Mutating an antibody Fv against a LytTR-type domain protein

The target was an HTH LytTR-type domain-containing protein from Flavobacteriaceae.

Target sequence: MTISGKNKSETLKIFESDFVFAKAQQNYVDVYYKTEIGIEQKTFRNTLSNIMKQLPKAWQVHRSYLVNLDYLTSLEGNARKRFMRISETEETIPISQVYYEALHKRLSN

Starting Fv, numbered sequentially along each chain: VH: QVQLQESGAELVRPGASVKLSCKASGYTSIYYLMNWVKQRPGQGLEWIGNIWVSDREINYNQKFKDKATLTVDKSSNTAYIQLSSPTSEDSAVYYCTRLYRTKSYWGQGTTLTVSA VL: DIQLTQSPALMSASPGEKVTMTCSASSSVYLFYWYQQKPRSSPKPWIYLASKLASGVPARFSGSGSGTSYSLTISSMEAEDAATYYCQQLFNSRITFGGGTKLELK

Backbone model:
Amino acid sequence: MTISGKNKSETLKIFESDFVFAKAQQNYVDVYYKTEIGIEQKTFRNTLSNIMKQLPKAWQVHRSYLVNLDYLTSLEGNARKRFMRISETEETIPISQVYYEALHKRLSN
Amino acid sequence: QVQLQESGAELVRPGASVKLSCKASGYTSIYYLMNWVKQRPGQGLEWIGNIWVSDREINYNQKFKDKATLTVDKSSNTAYIQLSSPTSEDSAVYYCTRLYRTKSYWGQGTTLTVSA
Amino acid sequence: DIQLTQSPALMSASPGEKVTMTCSASSSVYLFYWYQQKPRSSPKPWIYLASKLASGVPARFSGSGSGTSYSLTISSMEAEDAATYYCQQLFNSRITFGGGTKLELK
């Protein structure tokens, strides 16, 4: 699959299974993906919503985070603070209440 | 594909500390959770604890907190379990396992026998 | 920790019979799994996320449930299905196993 920013020079070609997670920062999105030598990231000038449309395996779990749930290792926390740990990164990924119900349904079914 | 290779069978005397190993290969990332599971002959599966390999954060089943010590060697992608002061209650098969949302990998198991 | 209670502990079935076993949790669980184990072998992943069959698992197997109540069903018993089945959950980096259901061929 191909992921693009608003500029054509900002392109990335990866397999769907190589996408790990994405993180929004201001006007940019950092996309984290697997390579033969480890995890790498590429930054795109775009919105999280537009990047998500290009990522078939992306699930939004927070206003600033997309995750490939194939990497999900553990759901953590409680009603006050929910997060997840995934493989391929040390980052903990917050789960906001708005997205939690949909995530729970996805994992239960 | 990930493969988990556990160390060979051990026969130890009571009280002689023992350390079992589990080497991950095939996919060499260190960003994962390694679990240890005990199964005594004819008994069910007991979770001992786990370790996040990359940052060495450990979770223990309270039952095993004073029995087991979990460590890792990141450079060889090998996880260890050390059992202190073994007794006959510690005679069992010990499995290492990695679990993801839709995948689970298990080692072949290491048989520990604590002799009288 | 979340306790998992499997029922029955032991059951038998003739070839062709429908088999259902259950796993109850002391509180809601999210990541829920079934394993098959035969003597002298490590547990094999059998059903992921309550209902998704692991690779190579026969279509006669199914899983269902959510929250605190889960089941594994074999639509038509075969001799090779005789094994012990374990449920398992993972939450807050902590794992719990059920006590197992031993399924024997009648």
């Amino acid at each position: 699959m191909t992921i693009s920013g608003k500029n054509k020079s900002e392109t990335l070609k990866i397999f769907e299974s190589d996408f790990v997670f994405a993180k929004a920062q201001q006007n940019y999105v950092d996309v984290y993906y697997k390579t033969e030598i480890g995890i790498e990231q590429k930054t795109f000038r775009n919105t999280l919503s537009n990047i998500m449309k290009q990522l078939p395996k992306a699930w939004q779990v927070h206003r600033s985070y997309l995750v490939n749930l194939d990497y999900l290792t553990s759901l953590e926390g409680n009603a006050r603070k929910r997060f997840m740990r995934i493989s391929e990164t040390e980052e903990t990924i917050p789960i906001s209440q708005v997205y939690y119900e949909a995530l729970h349904k996805r994992l239960s079914n | 594909q990930v493969q988990l290779q556990e160390s060979g069978a051990e026969l130890v005397r009571p009280g002689a500390s023992v350390k079992l190993s589990c080497k991950a290969s095939g996919y060499t990332s260190i960003y994962y959770l390694m679990n240890w599971v005990k199964q005594r002959p004819g008994q069910g599966l007991e979770w001992i604890g786990n370790i996040w390999v990359s940052d060495r954060e450990i979770n223990y089943n309270q039952k095993f907190k004073d029995k087991a010590t979990l460590t890792v060697d990141k450079s060889s992608n090998t996880a260890y379990i050390q059992l202190s002061s073994p007794t006959s209650e510690d005679s069992a098969v010990y499995y290492c396992t990695r679990l993801y949302r839709t995948k689970s990998y298990w080692g072949q198991g290491t048989t520990l026998t604590v002799s009288a | 920790d979340i306790q998992l209670t499997q029922s029955p502990a032991l059951m038998s079935a003739s070839p062709g019979e429908k088999v259902t076993m259950t796993c109850s949790a002391s509180s809601s669980v999210y990541l829920f799994y079934w394993y098959q184990q035969k003597p002298r072998s490590s547990p094999k992943p059998w059903i992921y996320l309550a209902s998704k069959l692991a690779s190579g698992v026969p279509a006669r197997f199914s899983g269902s449930g959510s929250g605190t109540s889960y089941s594994l069903t074999i639509s038509s018993m075969e001799a090779e299905d005789a094994a012990t089945y374990y449920c398992q959950q993972l939450f807050n980096s902590r794992i719990t196993f059920g006590g197992g259901t031993k399924l024997e061929l009648k």

All structures and binding changes here were computed predictions, not measurements.

The first step combined light-chain Y30F and S93G, and predicted binding went down. In CDR-L1, F30 still packed against target L75, Y100 and H104, but lacked the hydroxyl that had bonded to target Y100. In CDR-L3, G93 kept a backbone hydrogen bond to target S74 and lost those to E76. Either loss could have mattered. The starting Fv remained the template.

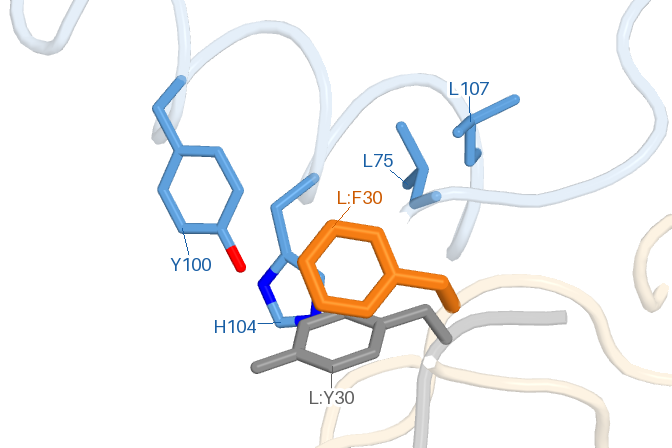
Light-chain Y30F near target L75, Y100 and H104, with the old side chain gray, the new one orange and target residues blue. In every panel, a dashed line is a polar contact in that particular model; the discussion ignores those that don't recur across predictions.

Following heavy-chain S29R and Y31W in CDR-H1, the Fv was predicted to bind about as strongly as before. R29 replaced a hydrogen bond to target E88 with a salt bridge, but brought positive charge near target K34. W31 packed along the target's S87–E90 loop without tyrosine's backbone bond to E88. Gains and losses may have cancelled, and neither mutation was kept.

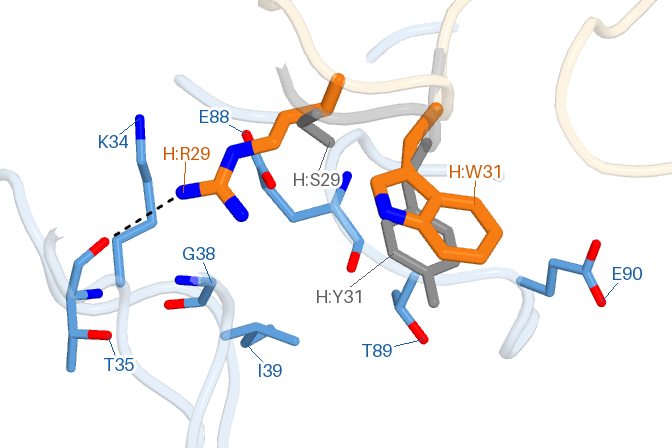
Heavy-chain Y31W and S29R near target K34 and E88–E90.

Heavy-chain S54I in CDR-H2 was neutral for predicted binding and was set aside. Isoleucine rested against target E90 as serine had, and a charged neighbor presumably offered little reward for extra hydrophobic surface.

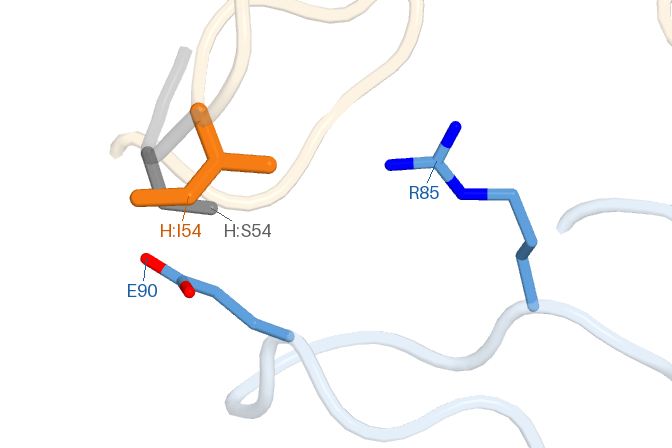
Heavy-chain S54I near target R85 and E90.

Next, heavy-chain D55E and L99I raised predicted binding. In CDR-H2, the longer E55 kept the salt bridge to target R85 and also touched E90, despite their like charges. Position 99 in CDR-H3 only grazed target T73 either way. Glutamate's reach may have helped, but the mutations were not separated. Both entered the template.

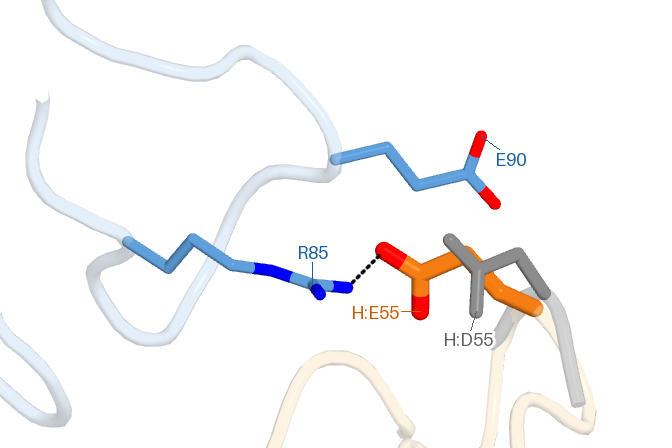
Heavy-chain D55E near target R85 and E90.

Predicted binding with light-chain L31F and S93N worsened sharply, and both were dropped. L31 had packed against target L72, L75 and L107, while S93 had hydrogen-bonded to target S74 and E76. The variant could not be placed confidently on the target, so crowding by the larger side chains was only a guess.

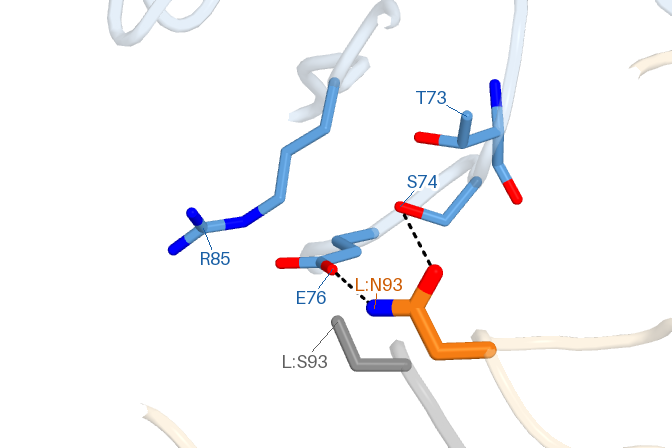
Light-chain S93N near target S74 and E76.

With heavy-chain T102L in CDR-H3, predicted binding went up. Threonine had scarcely reached target D70, whereas leucine packed against both L69 and D70 on a target helix. The added nonpolar contact apparently outweighed the loss of heavy-chain R101's salt bridge to target D70. L102 joined the template.

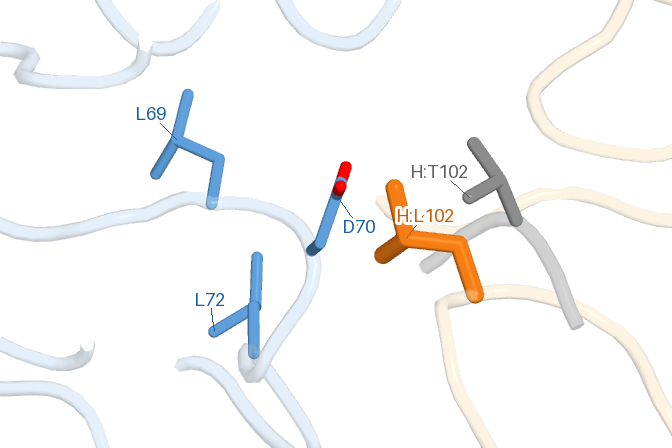
Heavy-chain T102L near target L69, D70 and L72.

Following light-chain L49M in CDR-L2, modelled binding was about as strong as before. The flexible methionine packed against target L107, which leucine had only brushed, but this was seemingly too little to matter. The template kept L49.

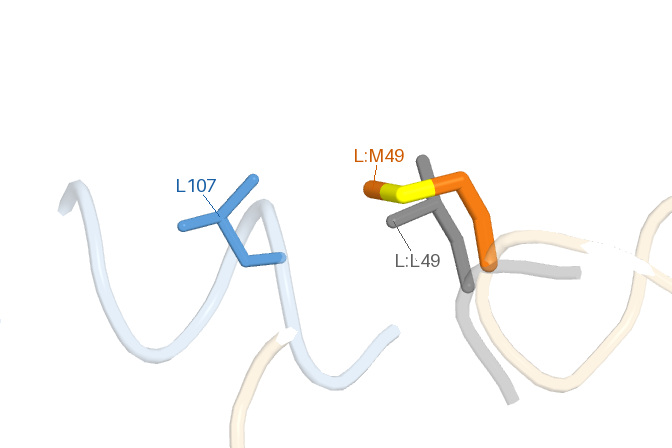
Light-chain L49M near target L107.

Light-chain L90I in CDR-L3 was neutral for predicted binding and was not adopted. Both isomers packed against target S74, suggesting that the site tolerated either shape at this size.

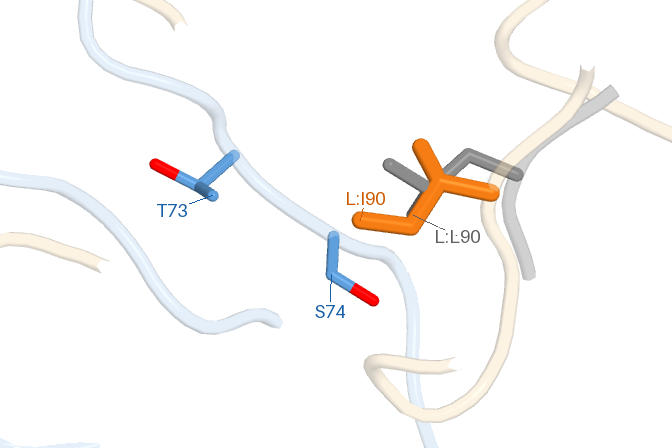
Light-chain L90I near target T73 and S74.

In the next step, heavy-chain W52L and E55D lowered predicted binding greatly. The broad tryptophan ring in CDR-H2 had covered target T73, S74 and R85, whereas leucine hardly reached R85. D55 lost steady contact altogether. Aspartate had formed the salt bridge in the starting Fv, so removing the ring may have unsettled the whole patch. Both mutations were discarded.

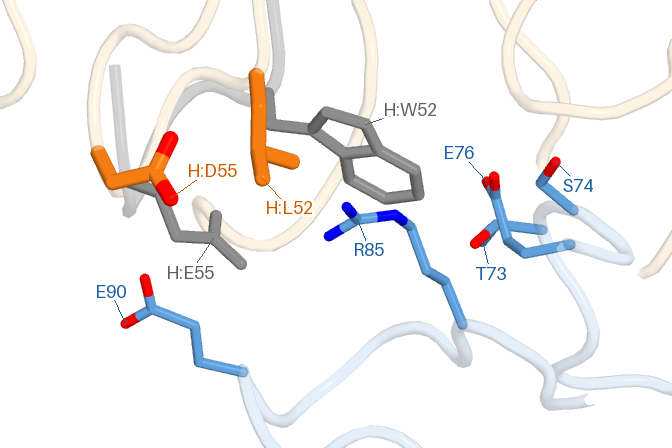
Heavy-chain W52L and E55D near target T73, S74, R85 and E90.

Predicted binding with light-chain S93G alone worsened. Glycine retained backbone hydrogen bonds to target S74 and E76 but lost the side-chain bond to E76. Serine's hydroxyl therefore seemed useful, though glycine's flexibility could also have hurt. This may account for some of the first step's decline too. S93 stayed.

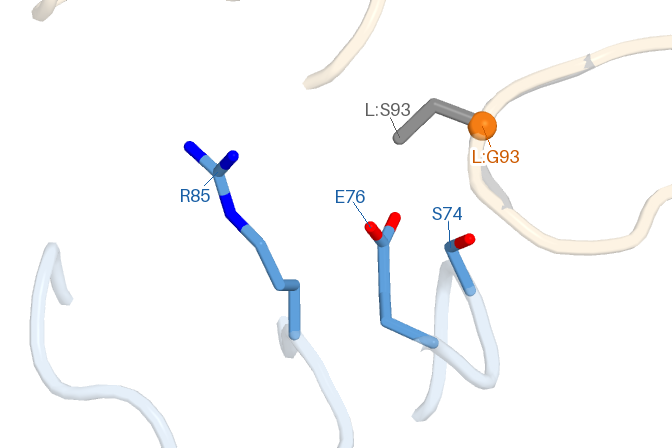
Light-chain S93G near target S74 and E76.

The following step combined heavy-chain Y31N and I58T with light-chain Y30I and L49M, and predicted binding went up. Heavy-chain N31 kept the backbone bond to target E88 and traded packing on E90 for a hydrogen bond to the T89 backbone, a good use of a small amide. Nearby, heavy-chain T28 bonded to target K34, and heavy-chain I30 packed against target G38 and I39. Position 58 in CDR-H2 had no lasting contact before or after.

Light-chain I30 exchanged target Y100 for L107 while keeping L75 and H104, so tyrosine's hydrogen bond looked dispensable. M49, neutral earlier on its own, again met target L107. No single mutation could be credited, and all four entered the template.

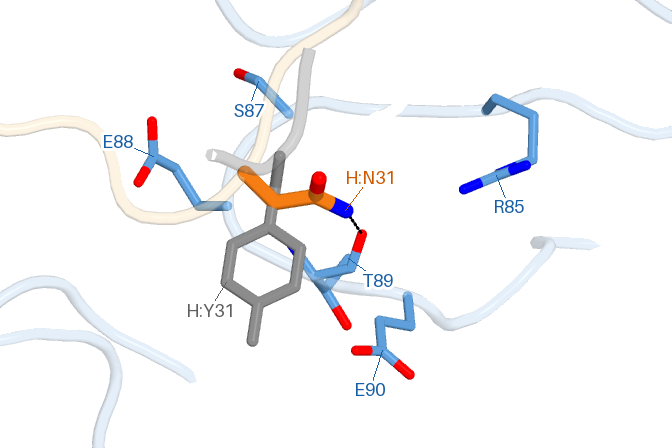
Heavy-chain Y31N near target S87–E90.

Following heavy-chain S29R, I30W and S54Y plus light-chain L31Q, the Fv was predicted to bind more weakly. R29 swapped its hydrogen bond from target E88 to the I37 backbone. W30 gained target K34 but lost I39 and the backbone bond to E88, and Y54 touched target E90 without serine's hydrogen bond. Light-chain Q31 added bonds to the backbone of target T73 and L75, where leucine now made only light contact. The heavy-chain losses probably outweighed that gain, and nothing was carried forward.

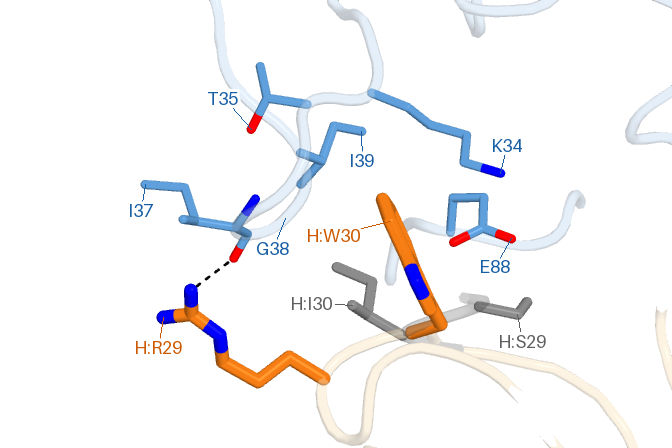
Heavy-chain I30W and S29R near target K34, I37, I39 and E88.

Heavy-chain T28D with light-chain L90N was unfavorable for predicted binding, leaving the template unchanged. In CDR-H1, D28 lost the backbone bond to target K34 and formed no salt bridge in return. N90 gave up packing on target S74 for a hydrogen bond to the T73 backbone. That polar contact may have been a poor substitute, though either mutation could have been responsible.

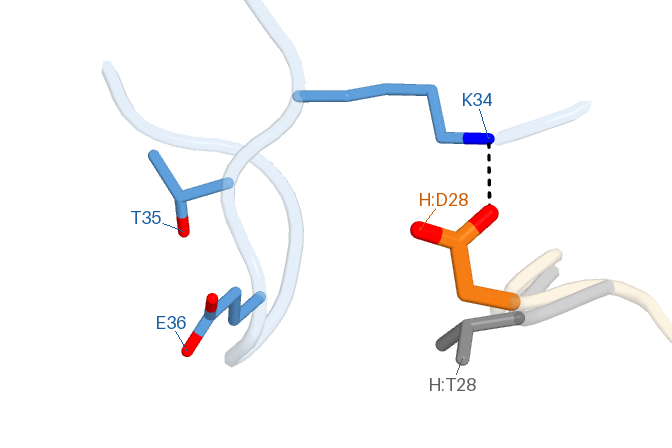
Heavy-chain T28D near target K34, T35 and E36.

Next, heavy-chain N31Y, E55D and L102T with light-chain F91H lowered predicted binding. The heavy-chain mutations restored starting residues: Y31 lost the bond to target T89, D55 kept its salt bridge to target R85, and T102 lost the packing that leucine had by then made on target L72. In CDR-L3, the more polar H91 only skimmed the target, where phenylalanine had packed against L75 and E76. Reduced nonpolar contact was a plausible cause, and none of these was kept.

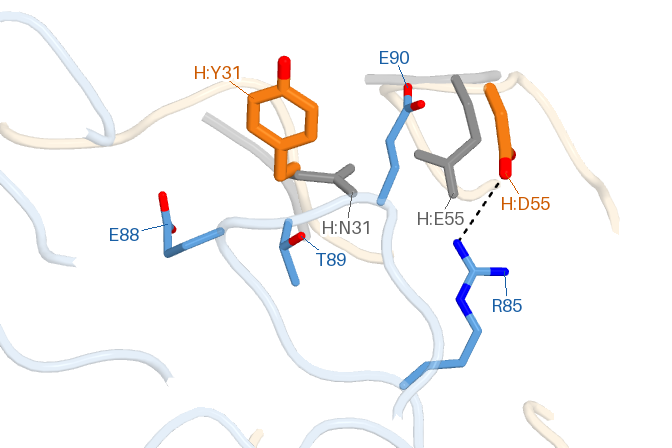
Heavy-chain N31Y and E55D near target R85 and E88–E90.

Predicted binding with heavy-chain S29R and light-chain L90Y worsened severely. R29 lost the hydrogen bond to target E88, and Y90 lost the packing on target S74, leaving both with only glancing contacts. Since S29R had been tolerated in an earlier pairing, the bulky tyrosine was the likelier culprit, although it was never tried alone. Both were dropped.

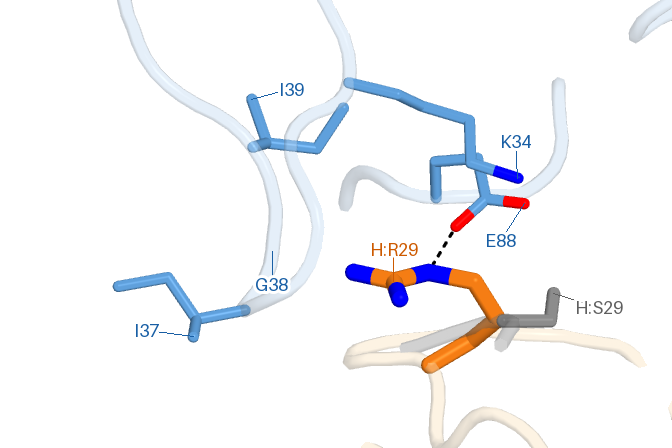
Heavy-chain S29R near target K34, I37 and E88.

The best design overall carried heavy-chain Y31N, D55E, I58T, L99I and T102L with light-chain Y30I and L49M. It had a confidently modelled interface and was predicted to bind far better than the starting Fv.

Final sequence: VH: QVQLQESGAELVRPGASVKLSCKASGYTSINYLMNWVKQRPGQGLEWIGNIWVSERETNYNQKFKDKATLTVDKSSNTAYIQLSSPTSEDSAVYYCTRIYRLKSYWGQGTTLTVSA VL: DIQLTQSPALMSASPGEKVTMTCSASSSVILFYWYQQKPRSSPKPWIYMASKLASGVPARFSGSGSGTSYSLTISSMEAEDAATYYCQQLFNSRITFGGGTKLELK

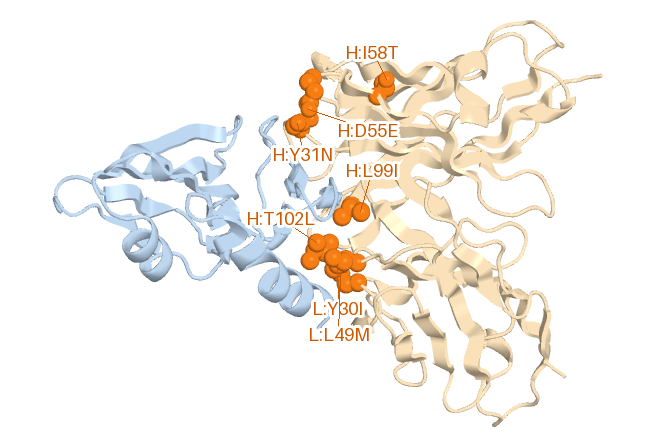
The final complex, with the target pale blue, the binder pale orange and side chains that differ from the start as orange spheres.

Overall, the predictions favored nonpolar side chains against the target's leucines: heavy-chain L102 near L69 and L72, and light-chain I30 and F91 around L75, with I30 also reaching L107. Along the target's T73–E76 strand, they favored leucine or isoleucine at light-chain 90 and serine at light-chain 93. Target R85 appeared to suit a broad ring at heavy-chain 52, flanked by acidic E55 and E57. The target's E88–E90 loop was served by small hydrogen-bonding residues at heavy-chain 29, 31 and 54, with heavy-chain T28 and I30 holding target K34, G38 and I39.

The clearest thing to avoid was glycine at light-chain 93. With less certainty, because the mutations came in groups, the predictions also argued against shrinking heavy-chain W52, putting aromatic rings at light-chain 31 or 90, making light-chain 90 or 91 polar, and adding bulk or charge at heavy-chain 28–30.